# Reviewing a minibinder against a DUF5655 domain-containing protein

The target was a DUF5655 domain-containing protein from Bacteroidota, possibly a single domain of the full protein. The binding site lay across strands carrying aromatic and polar side chains, bordered by loops with several basic residues. The binder was an 80-residue helical miniprotein. All structures and effects on binding described here were computed, not measured.

Target sequence: MDYIAENPRIAHFFAGKSDITKSLFNHFIAEYYKIGHLHLVPTKTMIALATTGDDGPRIAWVSQLGKNFVHVVFPFRQLYPDNLCFTKMGQVPGSNQYNHHFRMYNPEDVNAEVKKFMKLAYKELG

Starting binder: GFEGLSDKELIKMADKALEEALKVPESDPIKLLDKMLMFEQFLEAVKDEKSRKIIDAKLDIVEEKEKKMKEKMGDDDDNQ

Predicted starting complex, target first:
Amino acid sequence: MDYIAENPRIAHFFAGKSDITKSLFNHFIAEYYKIGHLHLVPTKTMIALATTGDDGPRIAWVSQLGKNFVHVVFPFRQLYPDNLCFTKMGQVPGSNQYNHHFRMYNPEDVNAEVKKFMKLAYKELG
Amino acid sequence: GFEGLSDKELIKMADKALEEALKVPESDPIKLLDKMLMFEQFLEAVKDEKSRKIIDAKLDIVEEKEKKMKEKMGDDDDNQ
Repeated sequence: MDYIAENPRIAHFFAGKSDITKSLFNHFIAEYYKIGHLHLVPTKTMIALATTGDDGPRIAWVSQLGKNFVHVVFPFRQLYPDNLCFTKMGQVPGSNQYNHHFRMYNPEDVNAEVKKFMKLAYKELG
Repeated sequence: GFEGLSDKELIKMADKALEEALKVPESDPIKLLDKMLMFEQFLEAVKDEKSRKIIDAKLDIVEEKEKKMKEKMGDDDDNQ
């Protein structure tokens, strides 16, 4: 499915982006919809993934659309250091939020481990 | 993660993240993006929409800095 065409509010983020990057985004969102329903909420520079509506809990952030990658951040309430899939993890200062960074270069990067964390974010943050 | 933080506290944290982002050297685009992410996460948690819009306008300056850094870096090819 083309979630960019289905969500015109986010279309401007994809201006000038490659077909590869658009395809990666659509694949990631498609995999997330197998877990549960999402709202793709534009912020000033990013796409927030929310449950229960546009004002609902943010379970992930598409923080960067690169030339051949999509960067996703999961705002977990604790650190999950035993993993292979996160390129960076760290506490947001002054808060109980631990940003976990996933960078997707290929559809296969959304593997069983990543899907586990996608489900965890949906359950625990949504 | 921002449970127990008032709008005033979130705005202060967002302002701090923005100030830090503006000080990030052009040689460190990862740190810039990290501070911009934190800024947006704090701002999105602010409940008062008028306050949110005032701070959101400050983000334009940081976006211009990010754009310049990305043009030099080739859209994060070298940032992992």

At the start, the binder's helix 2 lay across the site. Its Leu37 touched target Met46 and Val73, its Glu40 hydrogen-bonded to target Thr43 and Thr45, and its Gln41 and Glu44 rested against target Trp61. Helix 3 ran beside target Lys44. Each variant was built on, and compared with, the best design so far, called the baseline.

## Variant 1: Glu40 to Arg, Asp56 to Glu, Glu63 to Arg

These three substitutions gave a far poorer predicted binder. Glu40 had hydrogen-bonded to target Thr43 and Thr45, Asp56 had formed a salt bridge with target Lys44, and Glu63 had touched the same loop. The variant could not be placed reliably on the target. Two new arginines near a lysine may have been repelled, but no single substitution could be blamed.

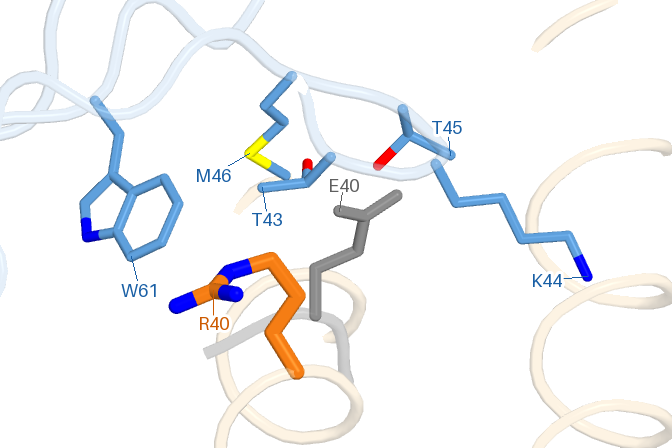
Glu40 to Arg beside target Thr43, Lys44, Thr45, Met46 and Trp61, with the old side chain in gray, the new one in orange and target residues in blue. The close-ups each come from a single predicted structure, whose polar contacts are dashed; a bond that most other predictions lack is treated as absent in the text.

## Variant 2: Glu63 to Ala

With Ala in place of Glu63, the design was an essentially unchanged predicted binder and was not kept. The helix 3 glutamate had lain against target Lys44 and Thr45, whereas alanine only grazed Thr45. Binder Asp56 also lost its backbone hydrogen bond to Lys44. The acid at position 63 appeared dispensable.

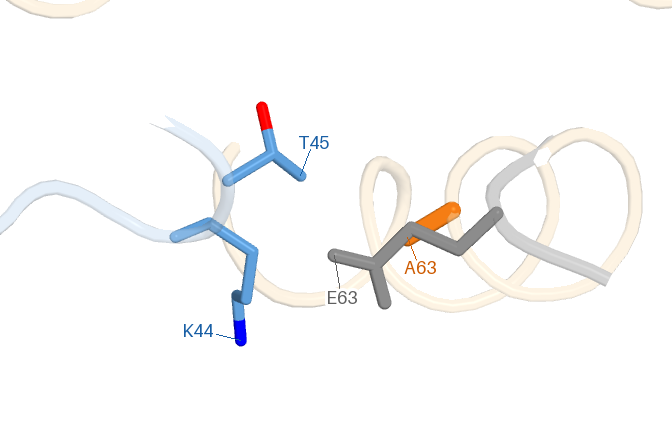
Glu63 to Ala, with target Lys44 and Thr45.

## Variant 3: Leu5 to Tyr, Asp34 to Gly, Asp56 to Asn

This combination was a poorer predicted binder. Tyr5, in the N-terminal loop, gained a hydrogen bond to the backbone of target Gly94, which leucine had only brushed. However, Gly34 gave up the salt bridge to target Lys88, and Asn56 merely touched target Lys44, without the former salt bridge or hydrogen bond. The lost charge pairs or a helix loosened by glycine could have outweighed the gain.

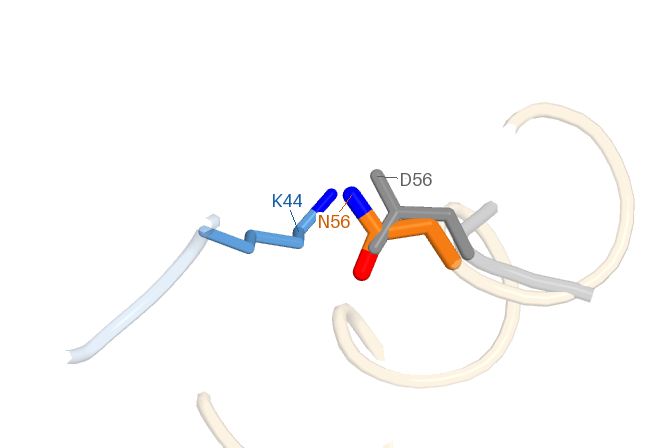
Asp56 to Asn, with target Lys44.

## Variant 4: Lys70 to Pro

Changing Lys70 to Pro produced a better predicted binder, which became the baseline. Neither residue made a lasting target contact from this position in helix 3. Elsewhere, binder Leu33 settled against target Gln64 and His71, while binder Asp34 stayed beside Lys88 but lost the salt bridge. Proline disrupts helices and may have altered how the binder sat, but the contacts offered no direct explanation.

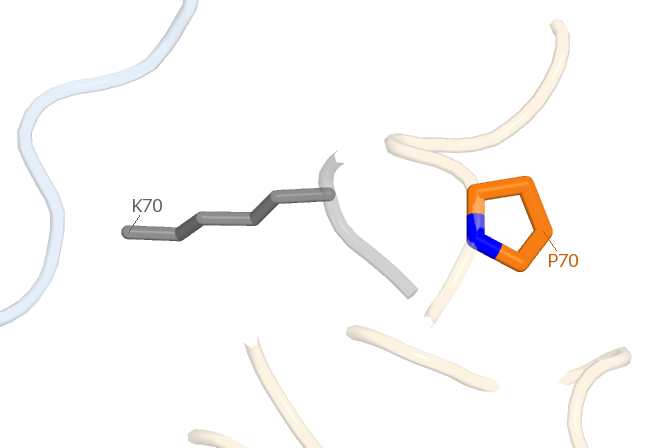
Lys70 to Pro, with the old binder laid onto the new pose and no target residue near enough to draw.

## Variant 5: Leu59 to Phe

Leu59 to Phe made neither a better nor a poorer predicted binder, and the baseline stood. Both side chains lay against target Lys44 and Thr45. Binder Glu40 added a hydrogen bond to the Lys44 backbone and a contact with Met46. This spot on helix 3 seemed to have room for a ring without needing one.

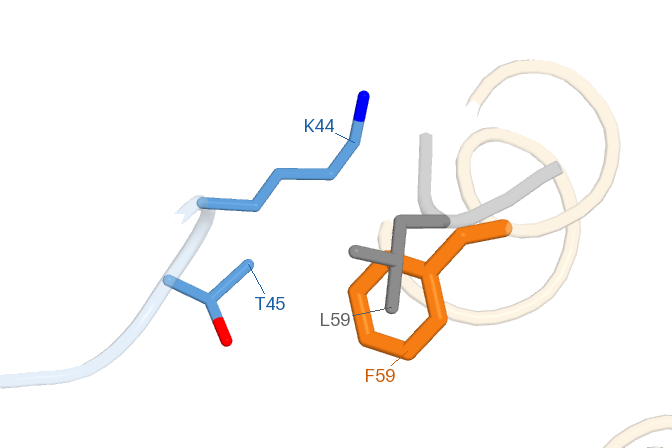
Leu59 to Phe, with target Lys44 and Thr45.

## Variant 6: Glu40 to Tyr

The Glu40 to Tyr variant was a much poorer predicted binder. Tyrosine still hydrogen-bonded to target Thr43 and Thr45 and also touched Met46 and Trp61, but binder Asp34 lost contact with target Lys88 and His101. A compact, charged carboxylate probably suited the loop's hydroxyl and backbone groups better than a bulky phenol did. A longer list of local contacts was no guarantee of a better fit.

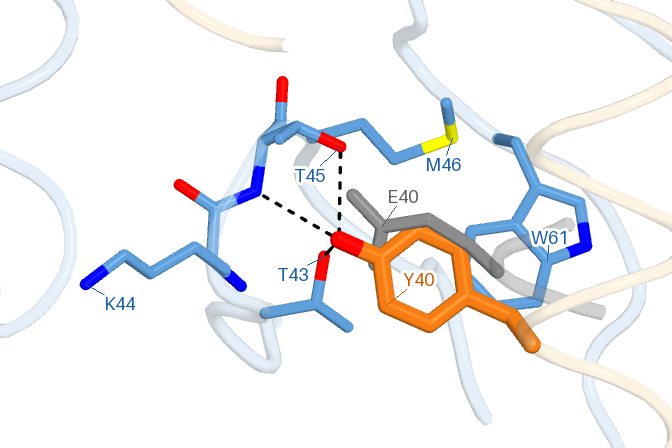
Glu40 to Tyr, with target Thr43, Lys44, Thr45, Met46 and Trp61.

## Variant 7: Glu3 to Asp, Leu37 to Tyr, Asp75 to Tyr

Together, these substitutions made a far poorer predicted binder. In the baseline, Glu3 had paired with target Arg77, Leu37 had nestled among target Met46, Trp61 and Val73, and Asp75 had touched target Phe69. No dependable binding arrangement emerged afterwards. Leu37 was the natural suspect, being central while the others were in loops, but this variant did not isolate it.

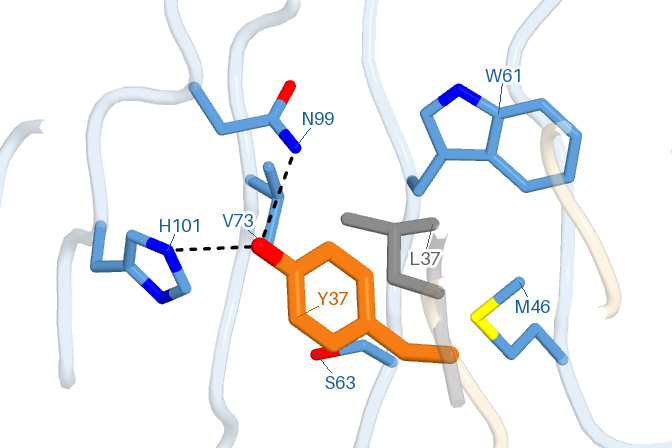
Leu37 to Tyr, with target Met46, Trp61, Ser63, Val73, Asn99 and His101.

## Variant 8: Asp34 to Glu

Lengthening Asp34 to Glu yielded a poorer predicted binder. From helix 2, aspartate had touched target Lys88 and hydrogen-bonded to His101. Glutamate formed a salt bridge with Lys88 but left His101, and binder Leu33 lost target His71. Since the charge was unchanged, the shorter reach seemed to matter.

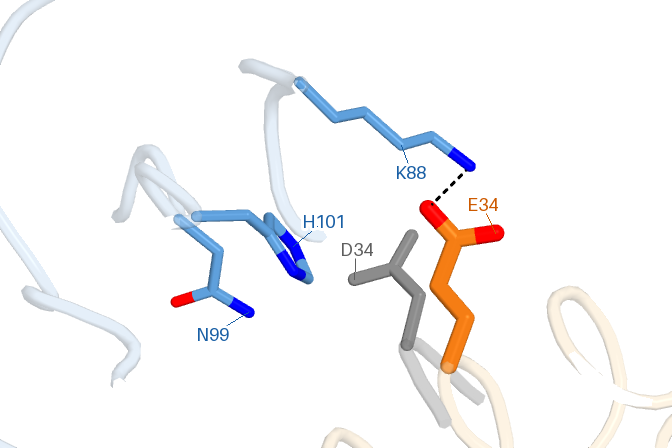
Asp34 to Glu, with target Lys88, Asn99 and His101.

## Variant 9: Leu37 to Phe, Gln41 to Val, Glu44 to Ala

A far poorer predicted binder resulted from these three helix 2 substitutions. All three original residues had touched target Trp61. Gln41 had also hydrogen-bonded to target Gln97 and Asn99, and Glu44 had paired with target Arg58. The modelled complex was too uncertain to read. Crowding at position 37 and the loss of polar groups were both plausible causes.

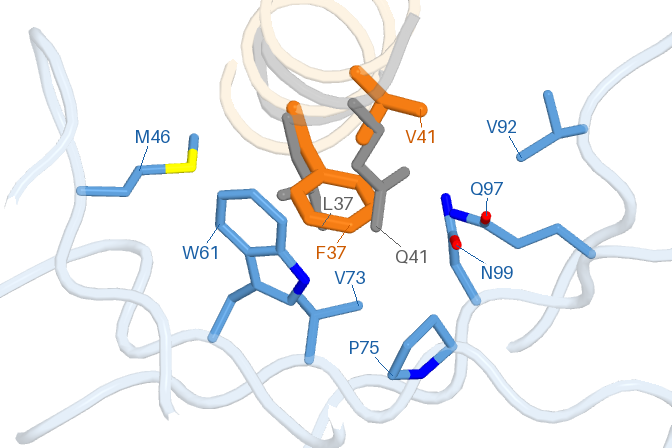
Leu37 to Phe and Gln41 to Val, with target residues including Met46, Trp61, Val73, Gln97 and Asn99.

## Variant 10: Leu37 to Tyr

Leu37 to Tyr alone made a far poorer predicted binder. Leucine had occupied the hydrophobic patch of target Met46, Trp61 and Val73, and with tyrosine the binder found no convincing position. This substitution could therefore have accounted for variant 7 by itself. The patch probably lacked room for a large, rigid ring, a reading also consistent with Phe37 in variant 9.

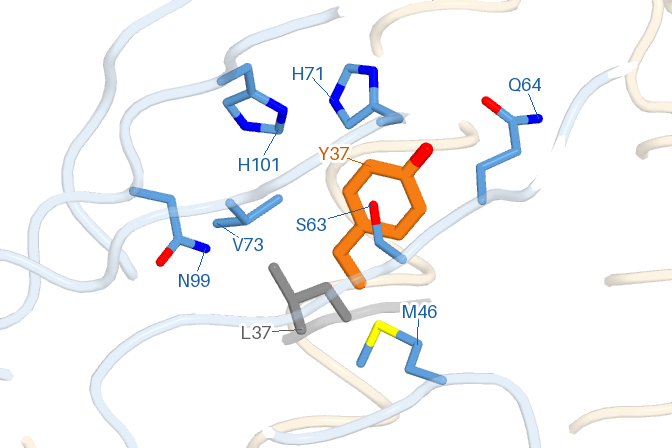
Leu37 to Tyr, with target residues including Met46, Ser63, His71, Val73 and His101.

## Variant 11: Glu44 to Ala

Trimming Glu44 to Ala left a comparable predicted binder, and the baseline was retained. Alanine still touched target Trp61 but could not form the salt bridge to Arg58. Binder Asp34 meanwhile traded its His101 hydrogen bond for a salt bridge with target Lys88. The Arg58 pair seemed to contribute little, so the damage in variant 9 more likely involved position 37 or 41.

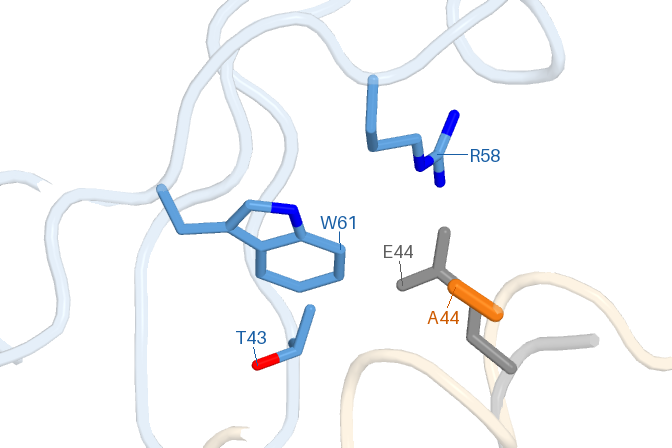
Glu44 to Ala, with target Thr43, Arg58 and Trp61.

## Variant 12: Glu63 to Leu

Glu63 to Leu gave a better predicted binder and was carried forward alongside Pro70. Like glutamate, leucine lay against target Thr45. Binder Met13, Ile30 and Phe39 gained contacts with target Pro93, His71 and Lys44, respectively, although binder Asp60 lost its salt bridge to Lys44. Because alanine had been neutral here, the benefit probably required nonpolar bulk against the threonine as well as any effect of removing the acid.

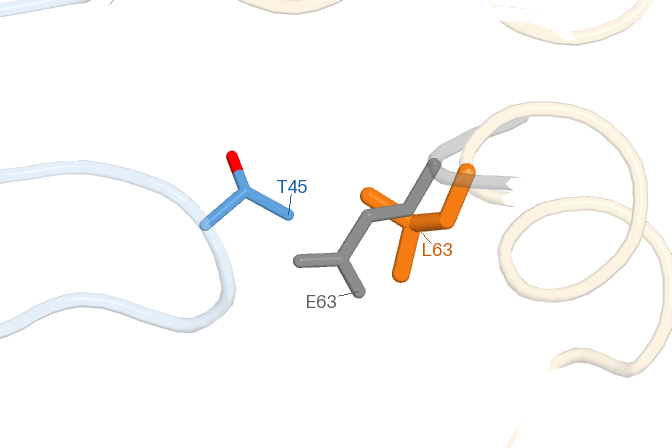
Glu63 to Leu, with target Thr45.

## Variant 13: Pro70 to Lys

Returning Pro70 to Lys made a far poorer predicted binder. Proline had made no steady target contact, whereas the lysine came near the like charge of target Lys17. Binder Ile30 lost target His71 and Lys88, and binder Met13 shifted from target Pro93 to Gly94. Repulsion may have contributed in this particular arrangement, which would make the penalty dependent on where helix 3 lay.

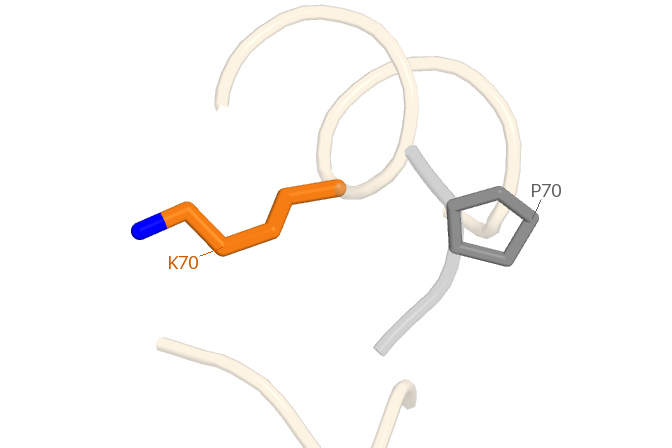
Pro70 to Lys, with the old binder laid onto the new pose and no target residue within drawing range.

## Variant 14: Ile30 to Val, Ile54 to Phe, Glu71 to Val

The design carrying these substitutions was a poorer predicted binder. Val30 kept target His71 and Lys88 but no longer reached Arg103. Phe54 lost isoleucine's faint contact with target Lys44. Val71 gave up everything the glutamate had done, including contact with target Phe69 and hydrogen bonds involving Lys67 and Arg103. That was the most extensive loss, although the three effects could not be separated.

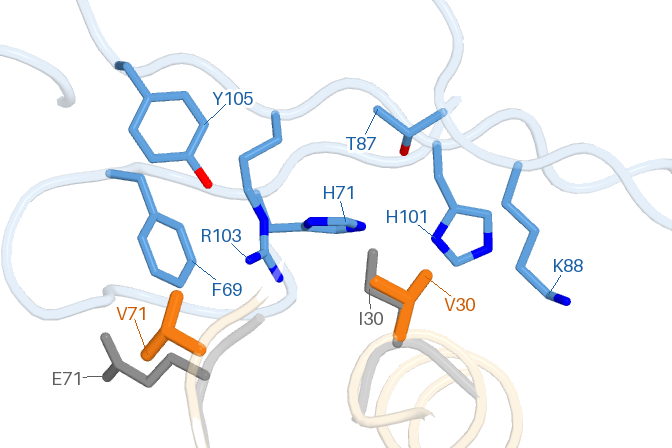
Ile30 to Val and Glu71 to Val, with target residues including Phe69, His71, Lys88 and Arg103.

## Variant 15: Glu40 to Tyr

On the baseline containing Leu63, Glu40 to Tyr was a poorer predicted binder. Tyrosine kept the hydrogen bonds to target Thr45 and touched Met46 and Trp61, but lost those to Thr43 and the Lys44 backbone. Binder Ile30 also came away from target His71 and Lys88. As in variant 6, the ring appeared to disturb contacts farther along helix 2.

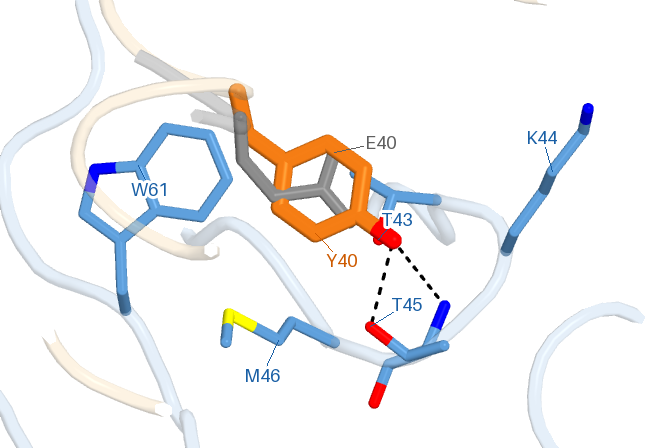
Glu40 to Tyr, with target Thr43 through Met46 and Trp61.

## Variant 16: Phe2 to Lys, Glu3 to Asp, Glu40 to Tyr

This set produced a much poorer predicted binder. Lys2 lost phenylalanine's contacts with target Val92 and Ser95, and Asp3 lost a marginal one with target Asn96. Tyr40 hydrogen-bonded to target Thr43 and Thr45, but the binder shifted, separating its Ile30 from target His71 and its Leu33 from target Gln64. The drop exceeded that in variant 15, suggesting an added cost from the N-terminal substitutions.

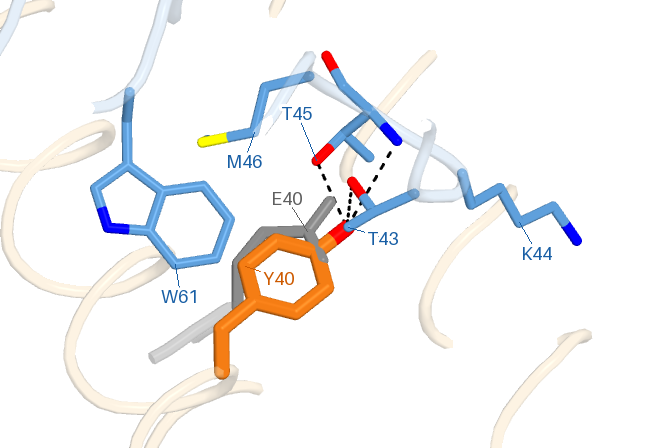
Glu40 to Tyr, shown with target Thr43, Lys44, Thr45, Met46 and Trp61.

## Variant 17: Asp56 to Ser, Leu59 to Phe, Pro70 to Lys

These three helix 3 substitutions made a better predicted binder, and all were kept. Ser56 hydrogen-bonded to target Lys44, where aspartate had no longer held a steady contact. Phe59 lay against Lys44 and Thr45 as leucine had. The binder moved on the target, and Lys70 now skimmed target Gln64. Binder Asp28 and Asp60 gained salt bridges to target Lys88 and Lys44, respectively, and binder Asp34 gained a hydrogen bond to target Asn99, while binder Phe2 left target Val92.

On their own, Phe59 had been neutral on an earlier baseline and Lys70 very costly on this one. Ser56 was never tested alone, so the gain could be credited only to the combination. The shift may have relieved the repulsion between Lys70 and target Lys17.

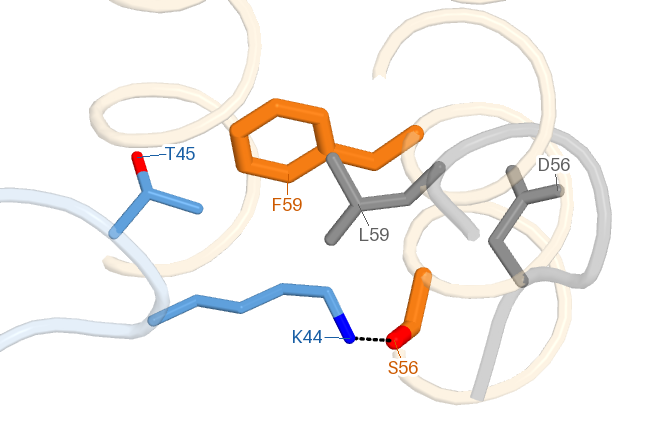
Leu59 to Phe and Asp56 to Ser, with target Lys44 and Thr45.

## The resulting design

Variant 17 was the best design overall and a far better predicted binder than the start, with a confidently modelled interface. It differed from the start only by Asp56 to Ser, Leu59 to Phe and Glu63 to Leu, since position 70 had returned to lysine.

Final binder: GFEGLSDKELIKMADKALEEALKVPESDPIKLLDKMLMFEQFLEAVKDEKSRKIISAKFDIVLEKEKKMKEKMGDDDDNQ

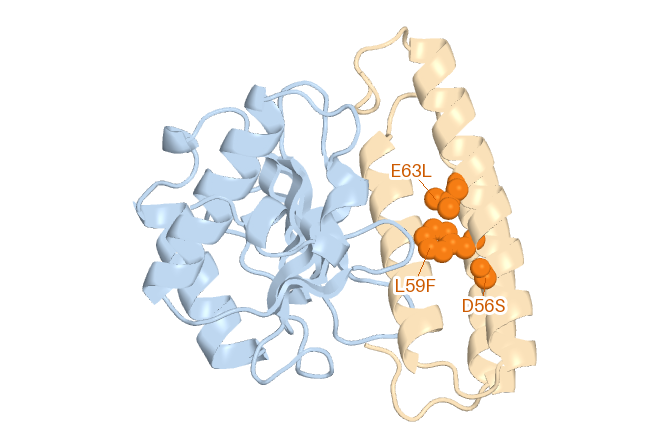
The whole final complex, with the target in pale blue, the binder in pale orange and side chains that differ from the start as orange spheres.

## What this target asked of a binder

The predictions favored keeping helix 2 as the core of the interface. Leu37 suited the target's Met46, Trp61 and Val73 patch, Glu40 suited its Thr43 to Thr45 loop, and the short Asp34 suited its Asn99 and His101. Binder Ile30, Leu33, Met38 and Gln41 completed that face, though none was tested alone. The salt bridge from binder Glu44 to target Arg58 appeared optional.

On helix 3, the predictions favored leucine at 63 against target Thr45 and accepted leucine or phenylalanine at 59. Ser56 and Asp60 supplied polar partners for target Lys44 in the best design. The preference at position 70 depended on the rest of the helix.

The predictions argued against aromatic rings at 37, tyrosine at 40 and a longer acid at 34. Less certainly, they also disfavored placing positive charge close to the target's lysines.